# Fitting a nanobody to a Simkania polyketide cyclase

One glutamate stands out on a strand of our target, a polyketide cyclase from Simkania. In the starting model, three consecutive nanobody residues gather around it, two of them forming hydrogen bonds. All structures and binding changes here are computed predictions, and none has been confirmed by measurement.

Target sequence: MSIFKWNSEFVVEVEMPLQRVWEYCLDFNNWAKGDKRIEYFSCDTKLDLGAQVKGKIKGRPTFVTILVTNFREYERLDTLTKAPFFKQETTFIIEEMSSEKTKLKQKVHVSSPFTLFMKGFYEKHVTTHKDLFLKGLNS

Starting nanobody: QVQLVESGGGLVQAGGSLRLSCAASGITFSDYIMAWYRQDPGKQRALVARIFISGASSYDDSVKGRFTISRDNAKNTVHLQMNSLKPEDTAVYYCNAQQLSGDEEYWGQGTQVTVSS

This is the structural model for those sequences.
Amino acid sequence: MSIFKWNSEFVVEVEMPLQRVWEYCLDFNNWAKGDKRIEYFSCDTKLDLGAQVKGKIKGRPTFVTILVTNFREYERLDTLTKAPFFKQETTFIIEEMSSEKTKLKQKVHVSSPFTLFMKGFYEKHVTTHKDLFLKGLNS
Amino acid sequence: QVQLVESGGGLVQAGGSLRLSCAASGITFSDYIMAWYRQDPGKQRALVARIFISGASSYDDSVKGRFTISRDNAKNTVHLQMNSLKPEDTAVYYCNAQQLSGDEEYWGQGTQVTVSS
């Protein structure tokens, strides 16, 4: 069985304090900007290692679950999302360059058994989300 | 010449407390991310706690809720308040100063902490 795999990353420096960038990354609704499939994200617990963030799927009584798999406050957030027919791993790394400047790195890895169907659609989808995420950060 | 000098280590019983201090000289202290690392014999140094230029702090999971890192930019010092100490906290503790924009990193010589049960 062929496995679709896809990787993306970006690195950006923003003229914002560390805490503001970190809080932006922890609000999963900023991840969903432009994603018409997801209504909202919520988490019933404090966001930390092992937390489960629930994404409400539009038009369905179901949720996608994002598991926090690594958490180092103000430095790193790793998550794992499993859904039918795909798996996504996301890493945010932030670095304090000065009191008013922060470096943000995002890495995304996706795998799915549906290689031909997923590649073109997923590449466009992830690029759009990345652009909207960054636009919201700078607004 | 950059110097980081640790103090406050020693022998303490389990459940006790210690306060480590690190005095820095030769740097513009407020521009550095400060951290404490610890090292068991025969192992690599491991991050314990970090305090950022902004004053935000982060901790290794094994010390969350028990240790507190703080900095005093006026005195060029960083501290580690260690409460509810366990034998597993026994290590040499090192002060670290890092400036990512300048790609600079400095280490102290370490202070021994020994926790007896």
């Amino acid at each position: 069985m062929s496995i679709f795999k896809w990787n993306s990353e970006f690195v950006v420096e923003v003229e914002m304090p560390l805490q503001r960038v970190w809080e932006y990354c922890l609000d999963f609704n900023n991840w969903a900007k432009g994603d018409k499939r997801i209504e909202y994200f919520s988490c019933d617990t404090k966001l930390d290692l092992g937390a489960q963030v629930k994404g409400k799927i539009k038009g369905r009584p179901t949720f996608v679950t994002i598991l926090v798999t690594n958490f180092r406050e103000y430095e790193r957030l790793d998550t794992l999302t499993k859904a039918p027919f795909f798996k996504q791993e996301t890493t945010f790394i932030i670095e304090e360059m000065s009191s008013e400047k922060t470096k943000l790195k995002q890495k995304v890895h996706v795998s799915s058994p549906f290689t031909l169907f997923m590649k073109g659609f997923y590449e466009k989808h992830v690029t759009t989300h990345k652009d909207l995420f960054l636009k919201g950060l700078n607004s | 010449q950059v110097q980081l000098v640790e103090s406050g280590g020693g022998l303490v019983q389990a459940g006790g407390s210690l306060r480590l201090s690190c005095a820095a000289s030769g740097i513009t202290f407020s521009d550095y991310i400060m951290a404490w690392y610890r090292q068991d014999p025969g192992k690599q140094r491991a991050l314990v706690a970090r305090i950022f230029i902004s004053g935000a702090s982060s901790y290794d999971d094994s010390v969350k809720g028990r240790f507190t890192i703080s900095r005093d930019n006026a005195k060029n010092t960083v501290h580690l308040q260690m409460n509810s100490l366990k034998p597993e906290d026994t290590a040499v503790y090192y002060c670290n100063a890092q400036q990512l924009s300048g790609d600079e990193e400095y280490w102290g010589q370490g202070t021994q902490v020994t926790v007896s049960s």

Numbering is sequential along each chain, with no antibody scheme applied. The glutamate is target Glu96, part of an acidic site that includes Glu73, Glu75 and Glu95, alongside the greasier Leu18, Tyr74 and Met97. The nanobody meets it mainly through two loops, CDR2 and CDR3. Each design is built from, and compared with, the best so far: the incumbent.

## Design 1: Arg50Tyr, Ser57Val and Ser101Met

Problem: Binder Arg50 forms a salt bridge with target Glu75. Binder Ser57 grazes target Glu73 and Tyr74, and binder Ser101 grazes target Met97. Should these three mutations go into affinity maturation?

Solution: No; they are predicted to undermine binding severely, leaving no reliable pose. The lost salt bridge is a plausible cause, but the mutations cannot be judged separately.

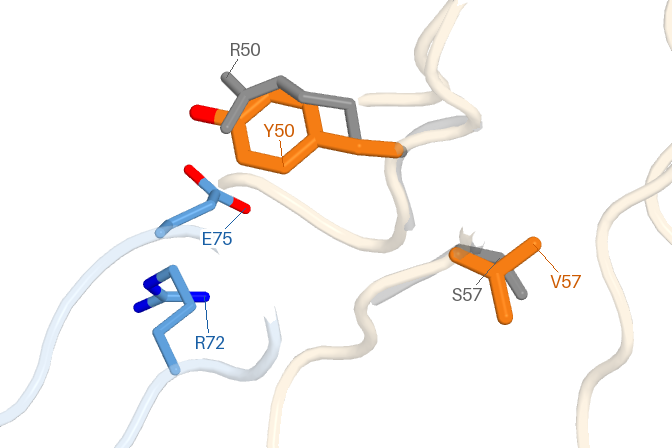
Arg50Tyr and Ser57Val are overlaid on the incumbent's pose, with old side chains gray, new ones orange, and target Arg72 and Glu75 blue. In every panel, a dashed line is a polar contact in that particular model; the text follows the consensus of the predictions, so the two can differ.

## Design 2: Ile53Tyr

Problem: Binder Ile53 rests against target Glu96 and Ser99 and makes a backbone hydrogen bond to Glu96. Is binding enhanced by Ile53Tyr?

Solution: No, predicted binding is greatly diminished, and the nanobody cannot be placed with confidence. A long aromatic side chain may not fit where the loop runs so close to the target.

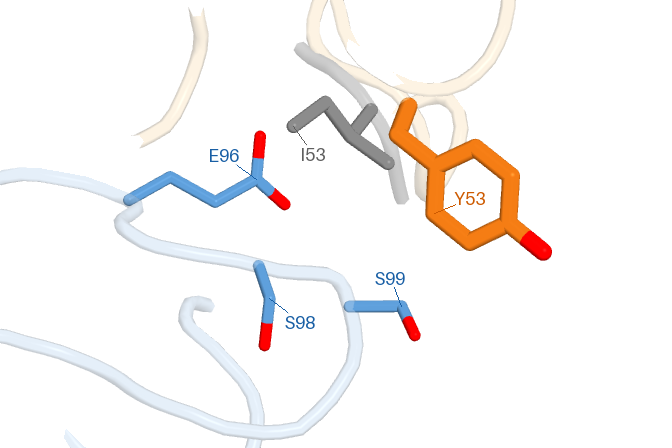
Ile53Tyr is overlaid on the incumbent's pose beside target Glu96, Ser98 and Ser99.

## Design 3: Phe52Tyr

Problem: Binder Phe52, in CDR2, nestles among target Leu18, Tyr74, Glu75 and Glu96. What does Phe52Tyr do to binding?

Solution: Nothing notable; predicted binding holds steady, and the incumbent stays. The ring still meets Leu18, Tyr74 and Glu96, and the tyrosine hydrogen-bonds to Glu75. That bond may only repay the cost of pulling water away from both partners.

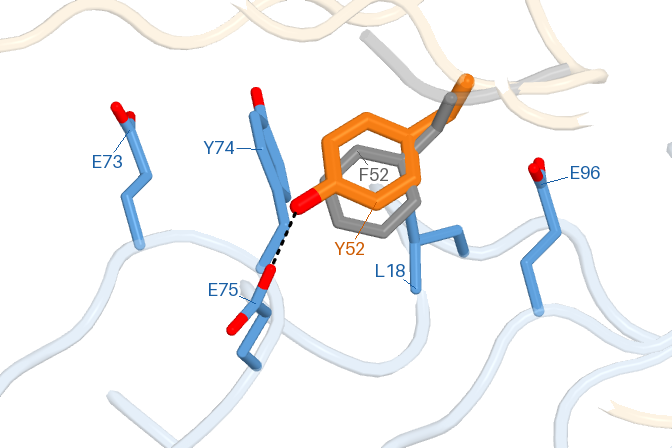
Phe52Tyr is shown with target Leu18, Glu73, Tyr74, Glu75 and Glu96.

## Design 4: Ser57Thr, Gln99Asn and Glu104Leu

Problem: Binder Ser57 brushes target Glu73 and Tyr74, while Gln99 and Glu104 in CDR3 make no lasting target contact. Is this trio of mutations favourable?

Solution: No, it is predicted to be strongly unfavourable, with no dependable binding pose. The contacts do not explain this, though altered loop shape is one possibility.

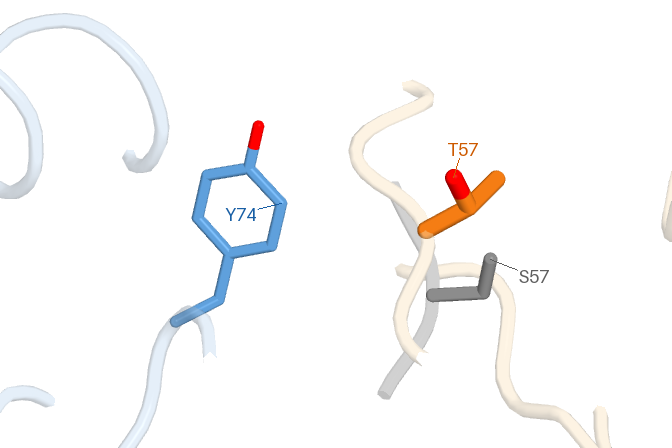
Ser57Thr is shown beside target Tyr74.

## Design 5: Thr28Ile

Problem: Binder Thr28 sits in CDR1 without any consistent target contact. Should Thr28Ile go into affinity maturation?

Solution: It is optional; predicted binding seems unaffected, and it is not carried forward. The isoleucine also stays clear of the target. Elsewhere, binder Ser101 settles against target Met97, while binder Ser58 eases off target Glu73.

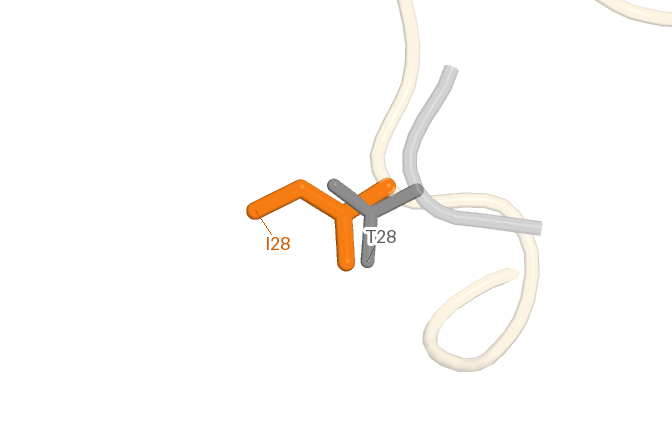
Thr28Ile is shown with no target residue close enough to draw.

## Design 6: Ser101Tyr

Problem: Binder Ser101, in CDR3, only just reaches target Met97. Does Ser101Tyr enhance binding?

Solution: No, modelled binding is sharply diminished, and no convincing pose emerges. A broad, rigid ring may be hard to accommodate at this edge of the interface.

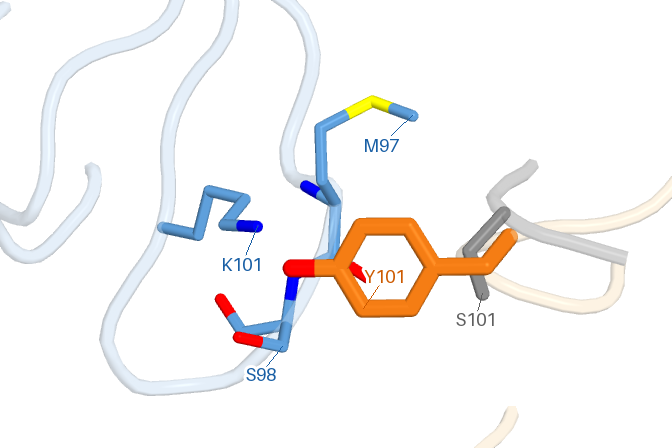
Ser101Tyr is overlaid on the incumbent's pose near target Met97, Ser98 and Lys101.

## Design 7: Phe52His, Ser54Tyr and Ser57Val

Problem: Binder Phe52 contacts target Leu18, Tyr74, Glu75 and Glu96. In the same loop, Ser54 hydrogen-bonds to target Glu96 through backbone and side chain, and Ser57 skims target Glu73 and Tyr74. What do these three mutations do to binding?

Solution: They weaken predicted binding greatly, and the pose becomes uncertain. Histidine offers less greasy surface than phenylalanine, and tyrosine is unlikely to reproduce serine's short-range hydrogen bond. Valine could contribute too, so no single mutation takes the blame.

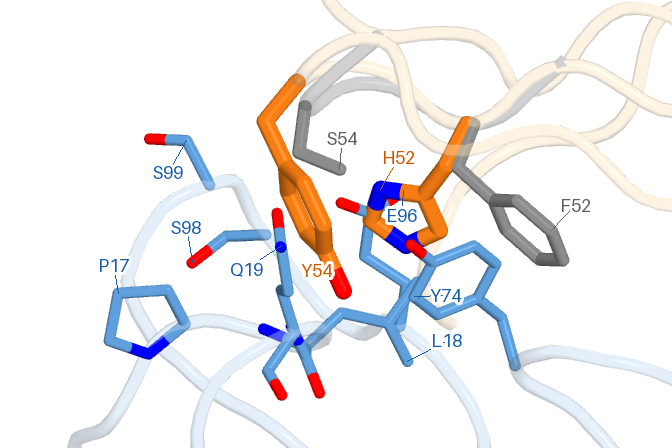
Phe52His and Ser54Tyr are overlaid on the incumbent's pose among target residues including Leu18, Tyr74, Glu96 and Ser99.

## Design 8: Ser101Arg

Problem: Binder Ser101 still makes only glancing contact with target Met97. Is Ser101Arg a favourable change?

Solution: Yes, it is predicted to be favourable, and this design becomes the incumbent. Arg101 lies against Met97, although binder Ser58 loses its packing with target Glu73. Arginine's slender, flexible chain can probably settle where tyrosine's ring cannot. Its charge may also suit the acidic site, but it forms no modelled salt bridge.

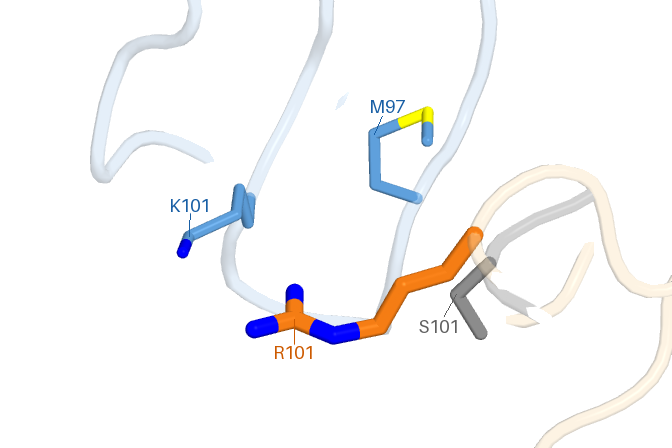
Ser101Arg is shown with target Met97 and Lys101.

## Design 9: Leu100Tyr

Problem: Binder Leu100, in CDR3, leans on target Glu95 and Met97. Should Leu100Tyr go into affinity maturation?

Solution: It is optional; computed binding is about the same, so the incumbent stays. Tyrosine keeps both contacts, reaches target Glu96 and Lys103, and hydrogen-bonds to that lysine. Meanwhile, binder Lys64 approaches target Lys46, and their like charges might offset any gain.

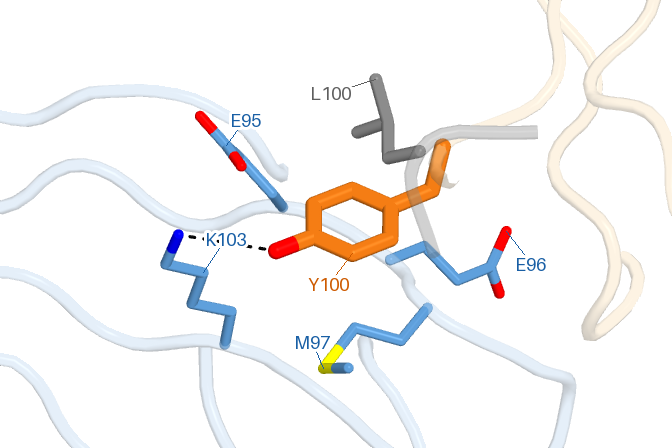
Leu100Tyr is shown with target Glu95, Glu96, Met97 and Lys103.

## Design 10: Phe52Tyr, Gln98Leu and Leu100Tyr

Problem: Binder Phe52 sits among target Leu18, Tyr74, Glu75 and Glu96. In CDR3, Gln98 has no persistent target contact, and Leu100 meets target Glu95 and Met97. Is binding enhanced by the three mutations together?

Solution: Yes, predicted binding is enhanced, and all three join Arg101 in the new incumbent. Tyr52 again hydrogen-bonds to Glu75 and keeps its other neighbours, Tyr100 contacts just Glu95 and Met97, and Leu98 stays off the target.

Each tyrosine is neutral in its earlier design, and Gln98Leu is never tested alone. The leucine might help shape CDR3, or small effects might add up; the contacts do not settle which.

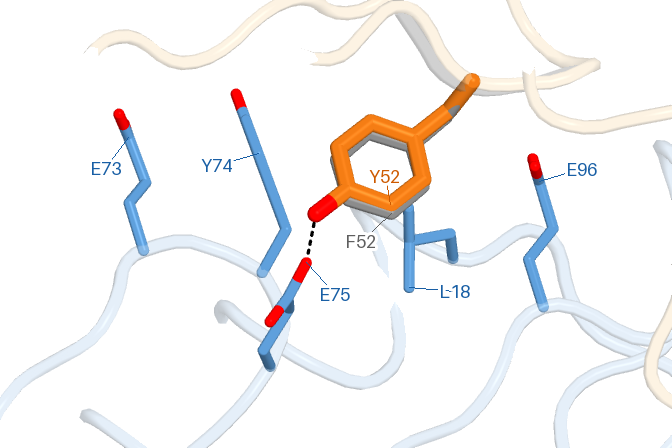
Phe52Tyr appears among target Leu18, Glu73, Tyr74, Glu75 and Glu96.

## Design 11: Ser58Asp

Problem: Binder Ser58, in CDR2, now touches target Glu73 only lightly. What does Ser58Asp do to binding?

Solution: It weakens modelled binding drastically, leaving no trustworthy pose. The likely reason is repulsion, since aspartate brings a negative charge close to Glu73 on an already acidic surface.

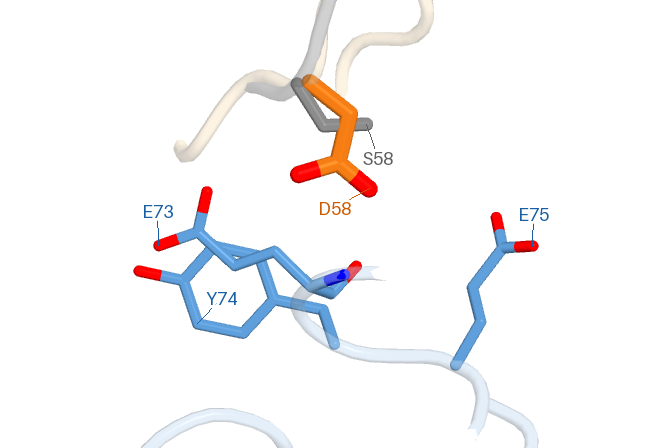
Ser58Asp is overlaid on the incumbent's pose beside target Glu73, Tyr74 and Glu75.

## Design 12: Tyr52Lys

Problem: Binder Tyr52 presses against target Leu18, Tyr74 and Glu96 and hydrogen-bonds to Glu75. Would Tyr52Lys be favourable for binding?

Solution: No, the prediction is very unfavourable, and the nanobody finds no clear placement. A positive charge looks attractive between two glutamates, but it probably cannot replace the flat packing surface of a six-membered ring.

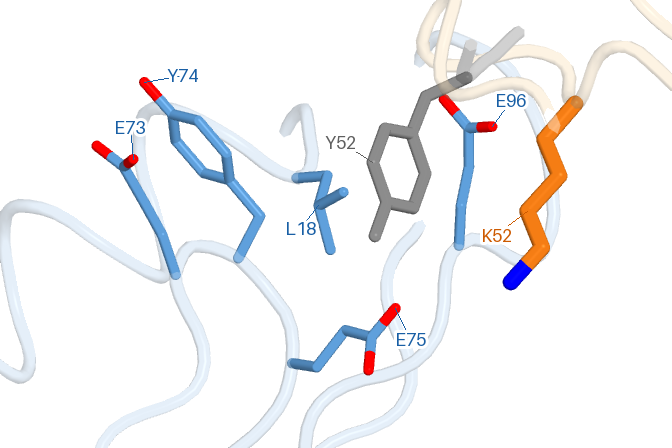
Tyr52Lys is shown with target Leu18, Glu73, Tyr74, Glu75 and Glu96.

## Design 13: Ala56Phe

Problem: Binder Ala56, in CDR2, sits against target Tyr74. Should Ala56Phe go into affinity maturation?

Solution: No; it is expected to undermine binding badly, and no reliable complex is predicted. Two aromatic rings can stack, but a space that suits alanine's methyl group is probably too tight for phenylalanine.

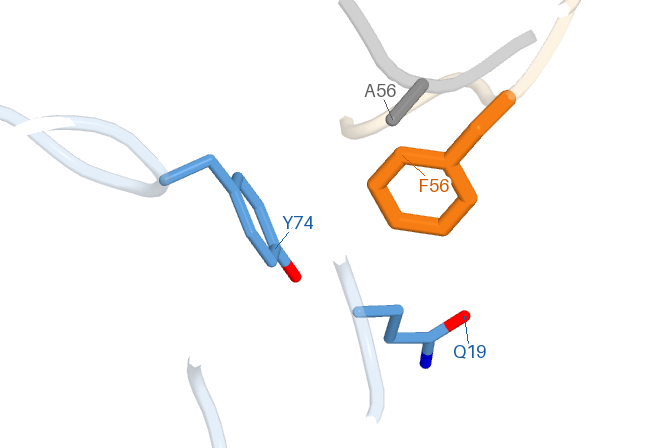
Ala56Phe is shown with target Gln19 and Tyr74.

## Design 14: Ala56Ser

Problem: Binder Ala56 meets target Tyr74 with a small side chain, to which serine adds a hydroxyl. Is binding enhanced by Ala56Ser?

Solution: No, predicted binding is greatly diminished, and the pose is again uncertain. Bulk is an unlikely explanation for so small a change. The position may need a nonpolar group, since burying a hydroxyl without a partner is costly.

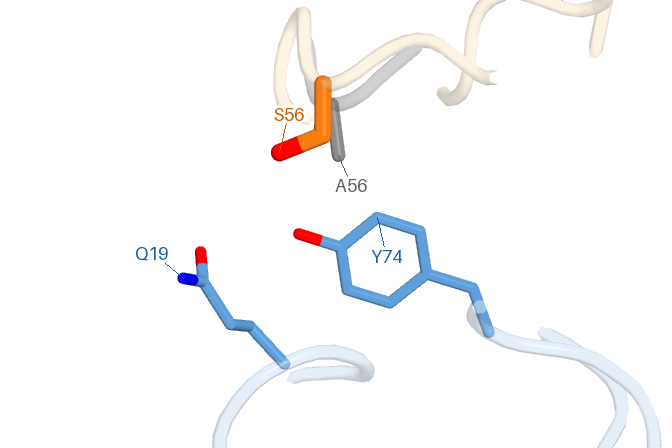
Ala56Ser is overlaid on the incumbent's pose near target Gln19 and Tyr74.

## Design 15: Ile53Leu

Problem: Binder Ile53 now contacts target Glu96, Ser98 and Ser99 and retains its backbone hydrogen bond to Glu96. What does Ile53Leu do to binding?

Solution: It weakens predicted binding, though less dramatically than tyrosine does here. Leucine keeps the same partners and the hydrogen bond, so the contacts do not explain the loss. Isoleucine, which branches nearer the backbone, may fit or steady the loop better than either replacement.

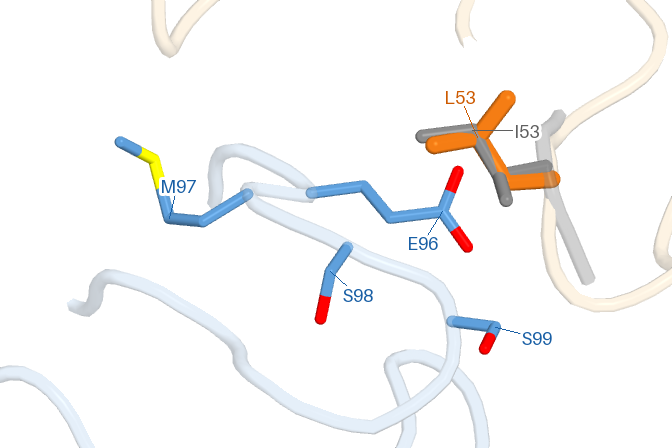
Ile53Leu is shown with target Glu96, Met97, Ser98 and Ser99.

## Design 16: Ala56Pro

Problem: Binder Ala56 still rests on target Tyr74. Is Ala56Pro a favourable change?

Solution: Yes, it is predicted to be favourable and is carried forward. Proline keeps the Tyr74 contact, and binder Ser54 gains packing against target Ser99. Compact and nonpolar, proline avoids both phenylalanine's bulk and serine's hydroxyl, and its ring may also hold CDR2 in a useful shape.

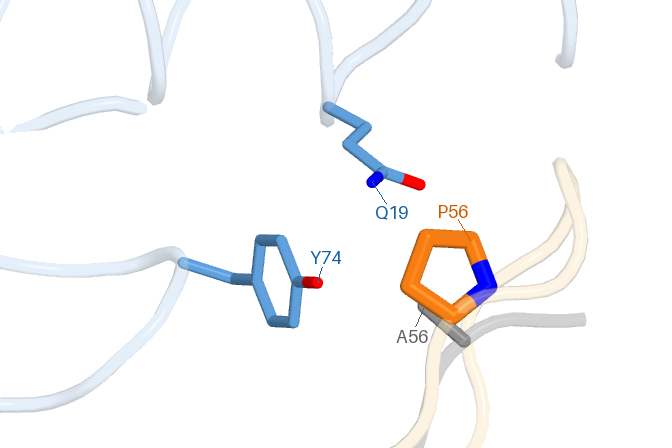
Ala56Pro is shown with target Gln19 and Tyr74.

## What this target wants from a binder

Design 16 is the best overall, with predicted binding far better than the starting nanobody's. It carries Phe52Tyr, Ala56Pro, Gln98Leu, Leu100Tyr and Ser101Arg, and its interface is modelled with confidence.

Final nanobody: QVQLVESGGGLVQAGGSLRLSCAASGITFSDYIMAWYRQDPGKQRALVARIYISGPSSYDDSVKGRFTISRDNAKNTVHLQMNSLKPEDTAVYYCNALQYRGDEEYWGQGTQVTVSS

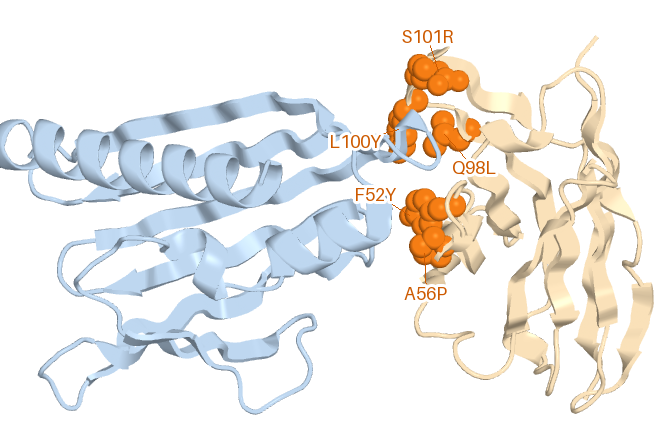
The final complex shows the target in pale blue and the binder in pale orange, with side chains that differ from the start as orange spheres.

The predictions favour an interface carried by CDR2. Binder position 52 suits phenylalanine or tyrosine, whose ring lies against target Leu18, Tyr74 and Glu96. Position 53 prefers isoleucine beside target Glu96, Ser98 and Ser99. Position 56 wants something compact and nonpolar against target Tyr74, with proline the best of those tried. Binder Arg50 supplies a salt bridge to target Glu75, and binder Ser54 hydrogen-bonds to target Glu96. Both look worth keeping, although neither is mutated alone.

CDR3 covers target Glu95 and Met97. Here the predictions accept leucine or tyrosine at binder position 100 and favour a flexible arginine at 101. Binder Leu98 has support only in combination with the two tyrosines.

The predictions argue against large rings at binder positions 53, 56 and 101, and against lysine at 52, serine at 56 and a negative charge at 58. Even leucine for isoleucine at 53 has a cost. Acidic as this site is, the models favour a binder that matches its shape as well as its charge.